Designing a minibinder against a Marchantia SKP1 protein

The target is a SKP1 component POZ domain-containing protein from the liverwort Marchantia polymorpha. Its binding site is largely helical, with a nonpolar stretch beside a region of polar and acidic side chains.

Target sequence: MDTEYTLKSGDGKMFEVGMEVVSHCQLLQFVIEDTCSSLIPTPMVNGETLRDFIKLAKAMDSHPEICKEYLLNVDLPILVQLIAAADYLICTKFLELAVKVANDRVSEESCLDMLNKHLSPSRSGHYANILVEMRSMKV

The starting binder, 68 residues long: MSLILSYRARKFERVAEQLAKARASGKATKEEINAILDYLEHIYKAMEFYSNEFFGGVDLDKFKKVIQ

Predicted starting complex, target first:
Amino acid sequence: MDTEYTLKSGDGKMFEVGMEVVSHCQLLQFVIEDTCSSLIPTPMVNGETLRDFIKLAKAMDSHPEICKEYLLNVDLPILVQLIAAADYLICTKFLELAVKVANDRVSEESCLDMLNKHLSPSRSGHYANILVEMRSMKV
Amino acid sequence: MSLILSYRARKFERVAEQLAKARASGKATKEEINAILDYLEHIYKAMEFYSNEFFGGVDLDKFKKVIQ
């Protein structure tokens, strides 16, 4: 069965996806509803991050433990990029999983200070605000 | 307003309330304030992109003023 939509990353890379990805991502659903377009730009997500996100989103319903294991083992900057992508794409299920993994990894080694040392201040602050937003959604 | 812009505008407003509370507390560090402003700018830039790309450039000045 052919894929129905094309995602365009911020750096112009194209990815063909179907409803198994779109159903997780409220942003993609909004763009389809607002514009009736099959080409959906995602300017705040680069191609490498989008490729990884798509692979994980395809596995998330049937194999969430594979997704969790991948997130546990990636470099912390990559995990932060995936969290930012999930926040941008409004992919709540993936975002909750990724934030839980990040909280486990960060709380064992250190706090936001370690993240600040390894990431730019704006990227660290973006992560912290995503966590605050996630807590408000759970209430 | 479109679904894309409406969702992001509401999120912007919720985060802008966090900024106001942090400033009013008198206890937020400069780093904490700047982190919230960076996130607001990220939300604004997403709205600006879709406004220009699909909706002819909707007036977003009320959001831009918050992050200036």

The binder's first helix lies against target Phe30, Asp34 and Tyr88, while its second runs from target Asn129 and His126 to Pro41. All structures here are predicted, and each change in binding reflects a model's score for the interface rather than a measurement. Each variant is built on, and compared with, the best design so far, called the incumbent.

The first variant combines Tyr39→Arg and His42→Phe in the second helix. Tyr39 hydrogen-bonds to target Asp87 and rests against His126, Asn129 and Ile130, while His42 touches target Met44 and His126. The pair is superior by the score and becomes the incumbent. Arg39 forms salt bridges with target Asp87 and Glu133 and a hydrogen bond to Asn129, and Phe42 adds contact with target Tyr88. Better charge pairing and nonpolar packing could both contribute, so neither substitution gets sole credit.

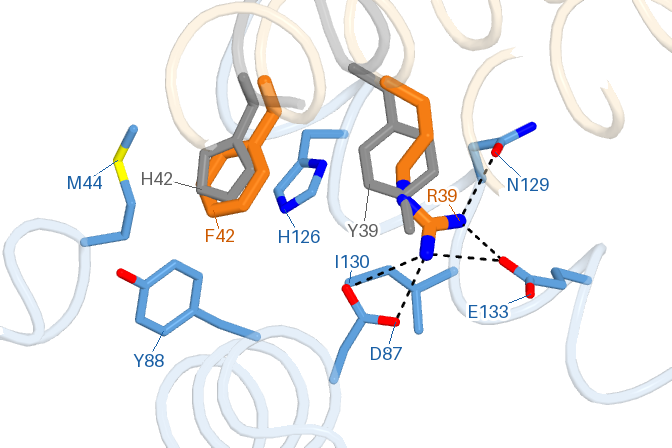
Tyr39→Arg and His42→Phe, with old side chains gray, new ones orange, and target residues including Asp87, Tyr88 and Glu133 blue. The close-ups each come from a single predicted structure, whose polar contacts are dashed; the description keeps to bonds found in a majority of the models.

Arg39→Lys changes the residue bridging target Asp87 and Glu133 while keeping its charge. The substitution is computed to be strongly unfavorable, and the model cannot place the binder with confidence. Lysine's single amino group probably cannot span both carboxylates as arginine's broad guanidinium does.

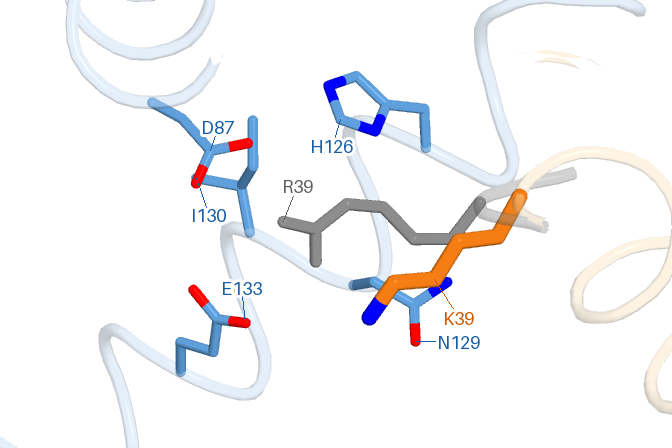
Arg39→Lys beside target Asp87, Asn129 and Glu133.

Ser2→Gly is paired with Tyr50→Phe. Ser2, ahead of the first helix, only grazes target Asp34. Tyr50, in the second helix, contacts target Leu27, Val31 and Pro41 and hydrogen-bonds to the Pro41 backbone. This variant is far inferior by the score, with no reliable binding mode. Either added flexibility or the missing hydroxyl could be responsible.

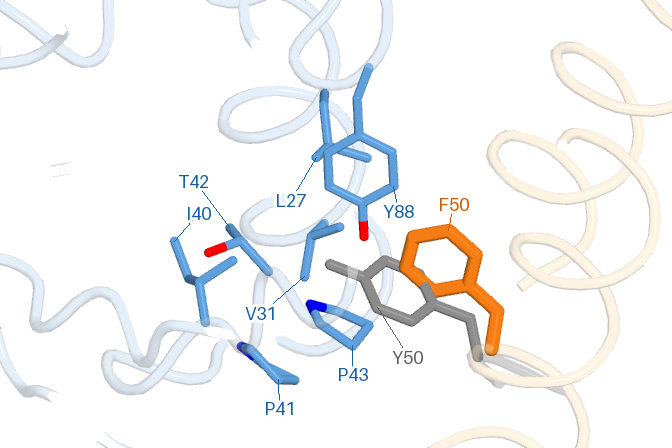
Tyr50→Phe, laid onto the earlier design's pose, near target Leu27, Val31 and Pro41.

Leu3→Val shortens a first-helix side chain that lies against target Phe30, Glu33 and Asp34. By the score, it is much inferior. Val3 retains the backbone hydrogen bond to Asp34 but packs only against Phe30. Valine's short reach and its branching next to the backbone, which suits helices poorly, may explain the loss.

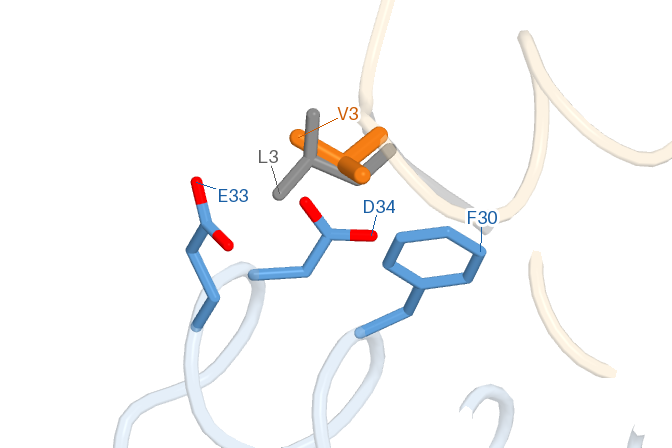
Leu3→Val with target Phe30, Glu33 and Asp34.

Tyr50→Phe on its own removes just the hydroxyl that bonds to the backbone of target Pro41. The change is computed to be highly unfavorable, leaving the binder's placement uncertain. It is thus enough to cause a large loss without Ser2→Gly. The hydrogen bond likely fixes the ring's position in a way that nonpolar packing cannot.

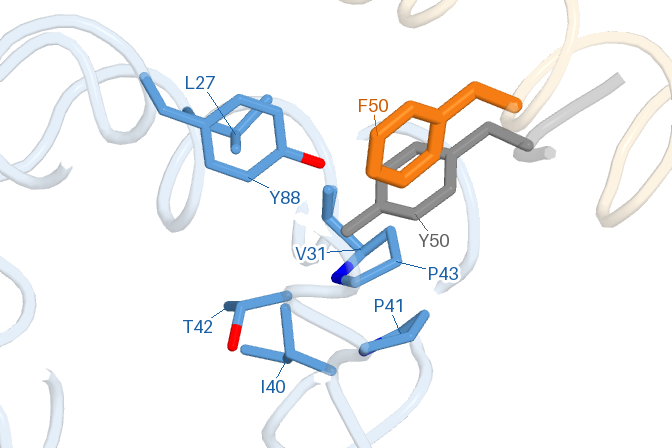
Tyr50→Phe among target Leu27, Val31, Pro41 and Tyr88.

Leu3→Phe and Arg39→Gln together alter the contact with target Phe30, Glu33 and Asp34 and the bridge between Asp87 and Glu133. The combination is far inferior by the score, and no dependable pose emerges. A bulkier ring and a lost charge are both possible causes.

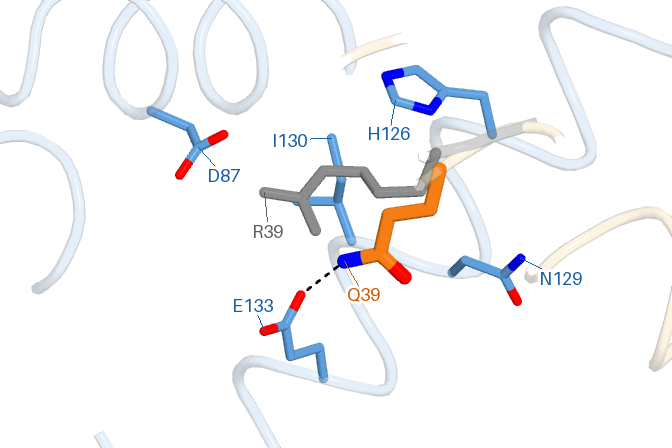
Arg39→Gln near target Asp87, His126 and Glu133.

Arg39→Gln alone puts a neutral amide in place of the salt-bridging partner of target Asp87 and Glu133. This too is computed to be very unfavorable, again without a trustworthy pose. Glutamine can donate hydrogen bonds but presumably lacks the reach and charge to hold both acids. The previous loss therefore says little about Phe3.

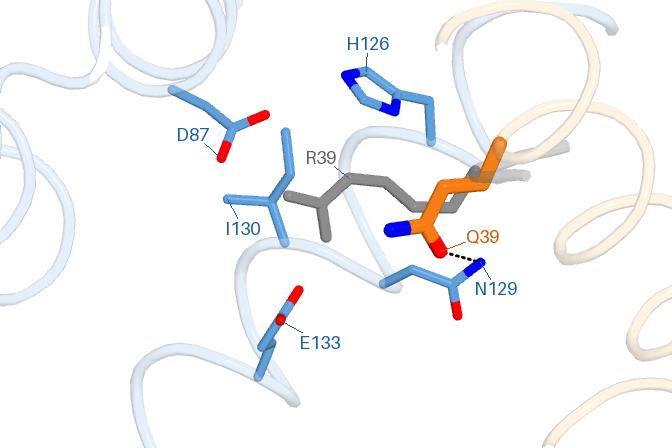
Arg39→Gln with target Asp87, Asn129 and Glu133.

Arg39→Met comes with Phe54→Val, changing both that acid-bridging residue and a second-helix ring resting on target Thr35 and Pro41. The result is greatly inferior by the score, and the model settles on no convincing arrangement. Methionine cannot form salt bridges and valine offers less packing surface, but their effects are not separated.

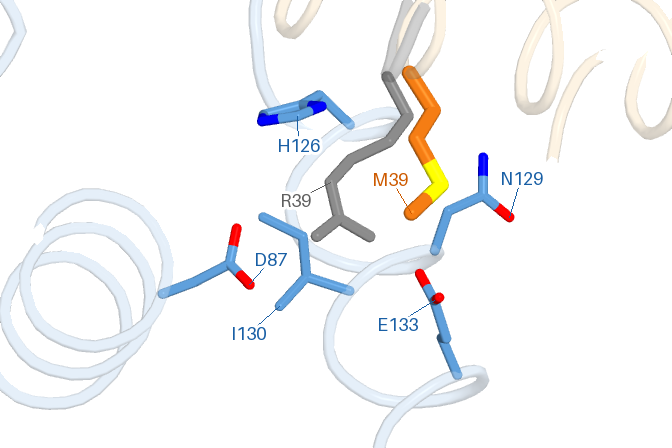
Arg39→Met facing target Asp87, Ile130 and Glu133.

Gln18→Arg changes a first-helix residue that hydrogen-bonds to target Asn129. It is computed to be favorable and joins Arg39 and Phe42 in the incumbent. Arg18 keeps that bond, lies along target Glu133 and forms a salt bridge with it. Nearby, Arg39 shifts its hydrogen bond from Asn129 to His126. The gain plausibly comes from adding a charge pair while preserving the existing polar contact.

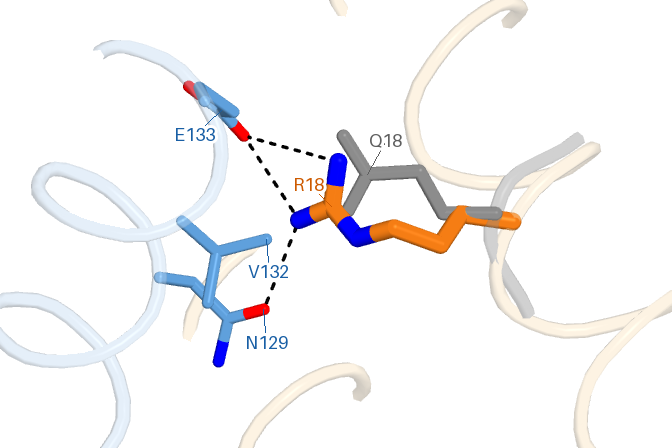
Gln18→Arg beside target Asn129, Val132 and Glu133.

Asp38→Tyr and Phe54→Ser both fall in the second helix, where Asp38 touches target Ser122 and Gly125 and Phe54 covers Thr35 and Pro41. The score marks the pair as far inferior. Tyr38 contacts target Pro121 and Ser122, Ser54 finds no lasting partner, and binder Tyr50 loses its packing against Pro41. Stripping nonpolar cover from Pro41 is a plausible cause, though the bulk of Tyr38 may also matter.

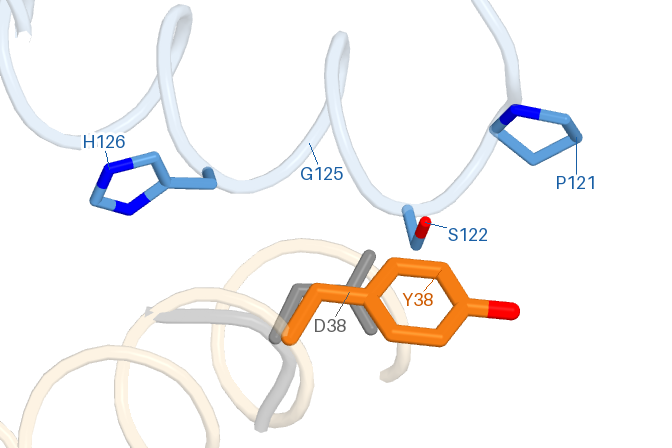
Asp38→Tyr near target Pro121, Ser122 and Gly125.

Arg18→Trp replaces the partner of target Asn129 and Glu133, while Phe54→Tyr adds a hydroxyl to the ring on Thr35 and Pro41. Together they are computed to be unfavorable. Trp18 lies against target Val132 and Glu133 without the salt bridge or hydrogen bond. Tyr54 keeps its packing and bonds to the backbone of target Leu39. The losses at position 18 may outweigh that addition, but Tyr54 is not judged alone.

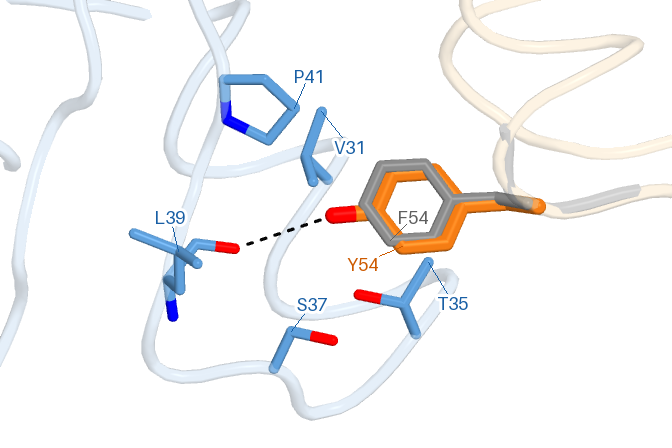
Phe54→Tyr with target Thr35, Leu39 and Pro41.

Tyr7→His changes a first-helix ring that sits against target Phe30 and Ile90. The variant is inferior by the score. His7 touches the same residues, while packing shifts elsewhere, so the contacts give no clear explanation. A smaller, more polar ring may simply cover this nonpolar surface less well.

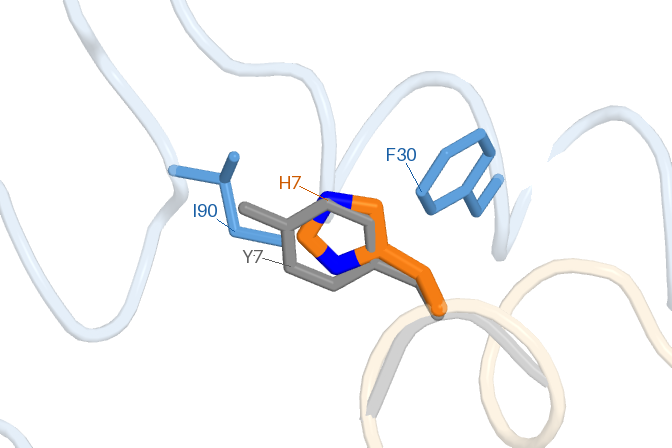
Tyr7→His against target Phe30 and Ile90.

Ile67→Leu alters a third-helix residue with no persistent target contact. It is computed to be about neutral, and the incumbent stays. Leu67 also remains off the interface, where exchanging similar nonpolar side chains would be expected to matter little.

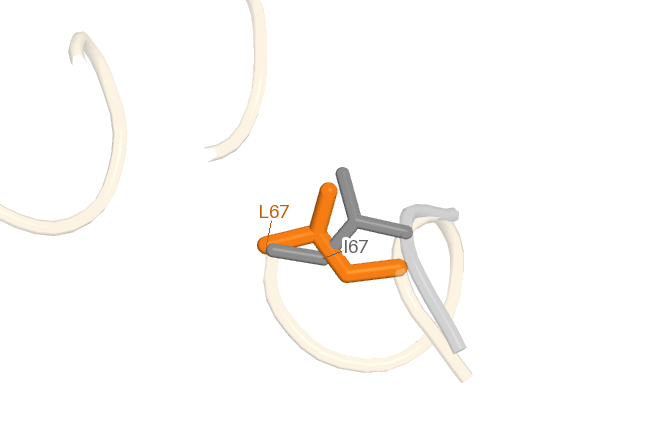
Ile67→Leu, with no target residue close enough to be drawn.

Arg18→Tyr puts a phenol where arginine pairs with target Glu133 and bonds to Asn129. The substitution proves inferior by the score. Tyr18 merely brushes target Asn129 and Val132, and binder Ala35 loses its backbone hydrogen bond to Asn129. As with tryptophan, an uncharged ring seems a poor replacement for a flexible cation here.

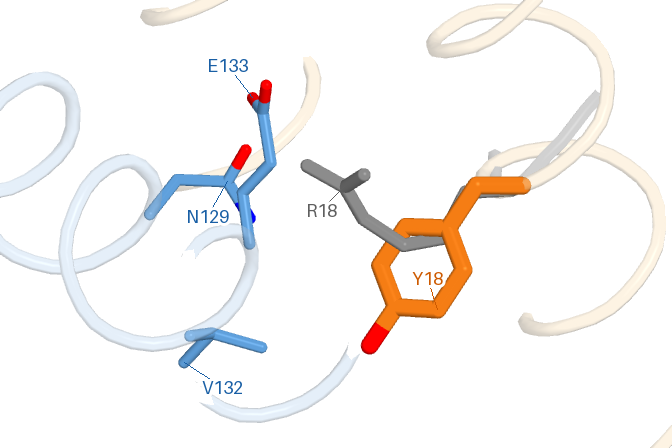
Arg18→Tyr near target Asn129, Val132 and Glu133.

Leu3→His is combined with Ala46→Ile. Leu3 contacts target Phe30, Glu33 and Asp34, whereas Ala46, in the second helix, scarcely reaches Met44 and Tyr88. The pair is roughly equivalent by the score and is not carried forward. His3 keeps its packing on Phe30 and Asp34 and adds a hydrogen bond to Asp34. Ile46 fills in against Met44 and Tyr88, but binder Phe42 loses contact with Tyr88. Gains and losses may cancel.

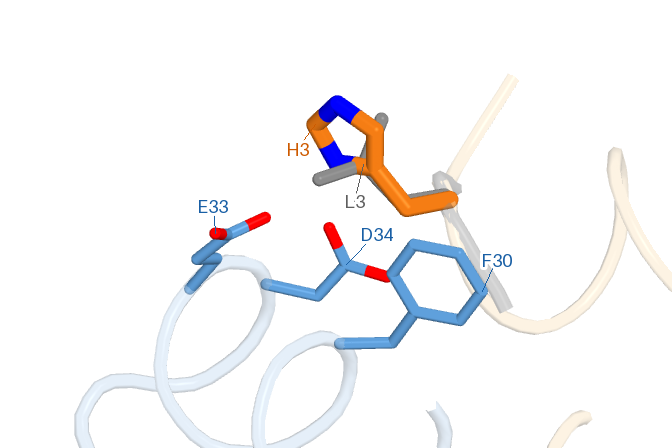
Leu3→His beside target Phe30, Glu33 and Asp34.

Ala35→Thr and Phe49→Gln both alter the second helix. Ala35 sits against target Gly125 and bonds through its backbone to Asn129, while Phe49 lies on target Pro41 and Pro43. The pair is computed to be strongly unfavorable, with the binder's position left unresolved. Threonine might crowd the close approach to Gly125, or glutamine might be too polar for the proline rings.

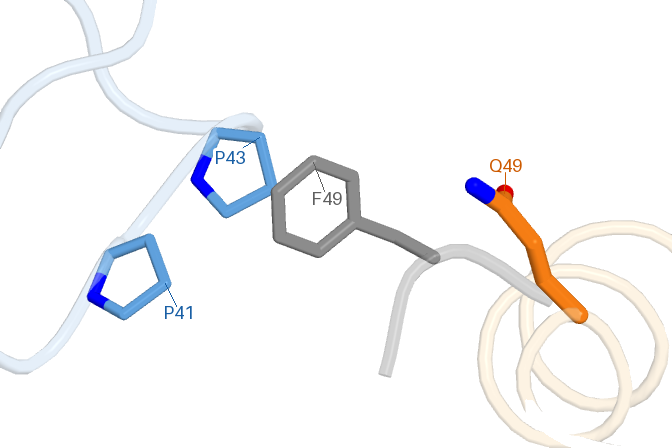
Phe49→Gln, laid onto the earlier design's pose, with target Pro41 and Pro43.

Arg18→Gly with Arg39→Gln removes both arginines, which between them engage target Asp87, His126, Asn129 and Glu133. By the score, this is far inferior. Gly18 makes no stable contact, and Gln39 touches His126 and hydrogen-bonds to Asn129. Binder Lys11 gains a salt bridge to Asp87, apparently too little to replace those lost. Glycine may also weaken the helix.

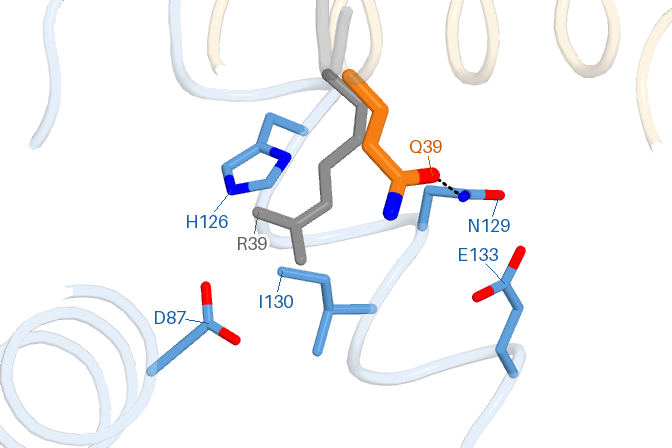
Arg39→Gln among target Asp87, His126, Asn129 and Glu133.

Ala35→Glu and Arg39→His change the small residue against target Gly125 and the bridge between Asp87 and Glu133. The combination is computed to be very unfavorable. Glu35 preserves alanine's contacts, while His39 rests on target His126 and Asn129 without reaching either acid. The missing salt bridges fit the other losses at position 39, although the added negative charge may contribute.

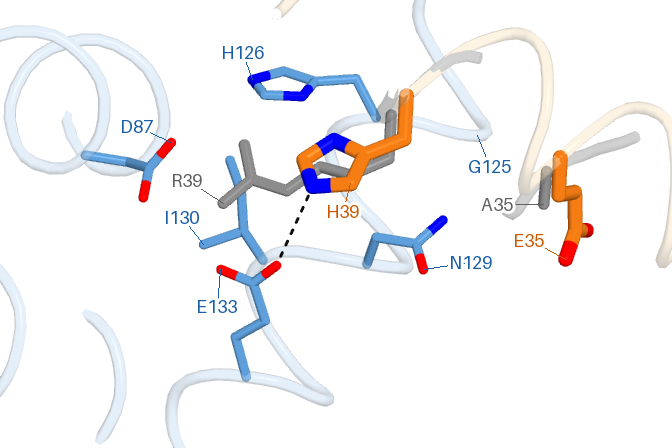
Arg39→His and Ala35→Glu with target Asp87, Gly125, Asn129 and Glu133.

The best design overall carries Gln18→Arg, Tyr39→Arg and His42→Phe. It is far superior to the start by the score, and its interface is predicted with confidence.

Its sequence: MSLILSYRARKFERVAERLAKARASGKATKEEINAILDRLEFIYKAMEFYSNEFFGGVDLDKFKKVIQ

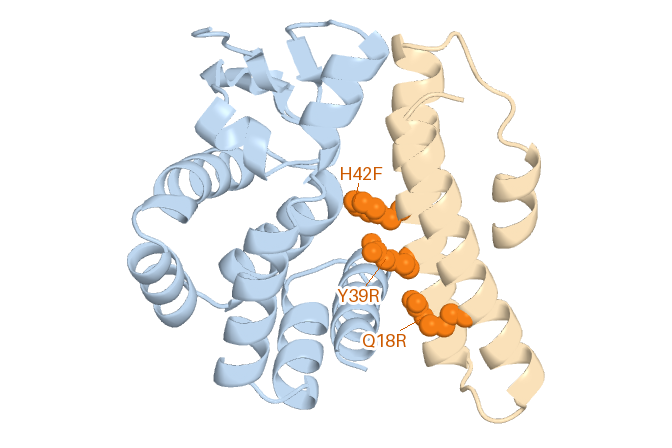
The whole final complex, with the target pale blue, the binder pale orange, and side chains that differ from the start as orange spheres.

The predictions favor arginine at binder position 39, spanning target Asp87 and Glu133, and at position 18, engaging Glu133 and Asn129. Even lysine does not substitute at 39, and tyrosine falls short at 18. They also favor tyrosine at 50, whose hydroxyl bonds to the backbone of target Pro41, along with leucine over valine at 3 and tyrosine over histidine at 7, both against target Phe30.

The evidence is less direct for Phe42 on target Met44, Tyr88 and His126, for Phe49 and Phe54 around target Pro41, and for a small residue at 35, since these positions change only in combination. On the modelled evidence, a binder should keep those rings and avoid shortening its nonpolar contacts, removing the Tyr50 hydroxyl or giving up either arginine.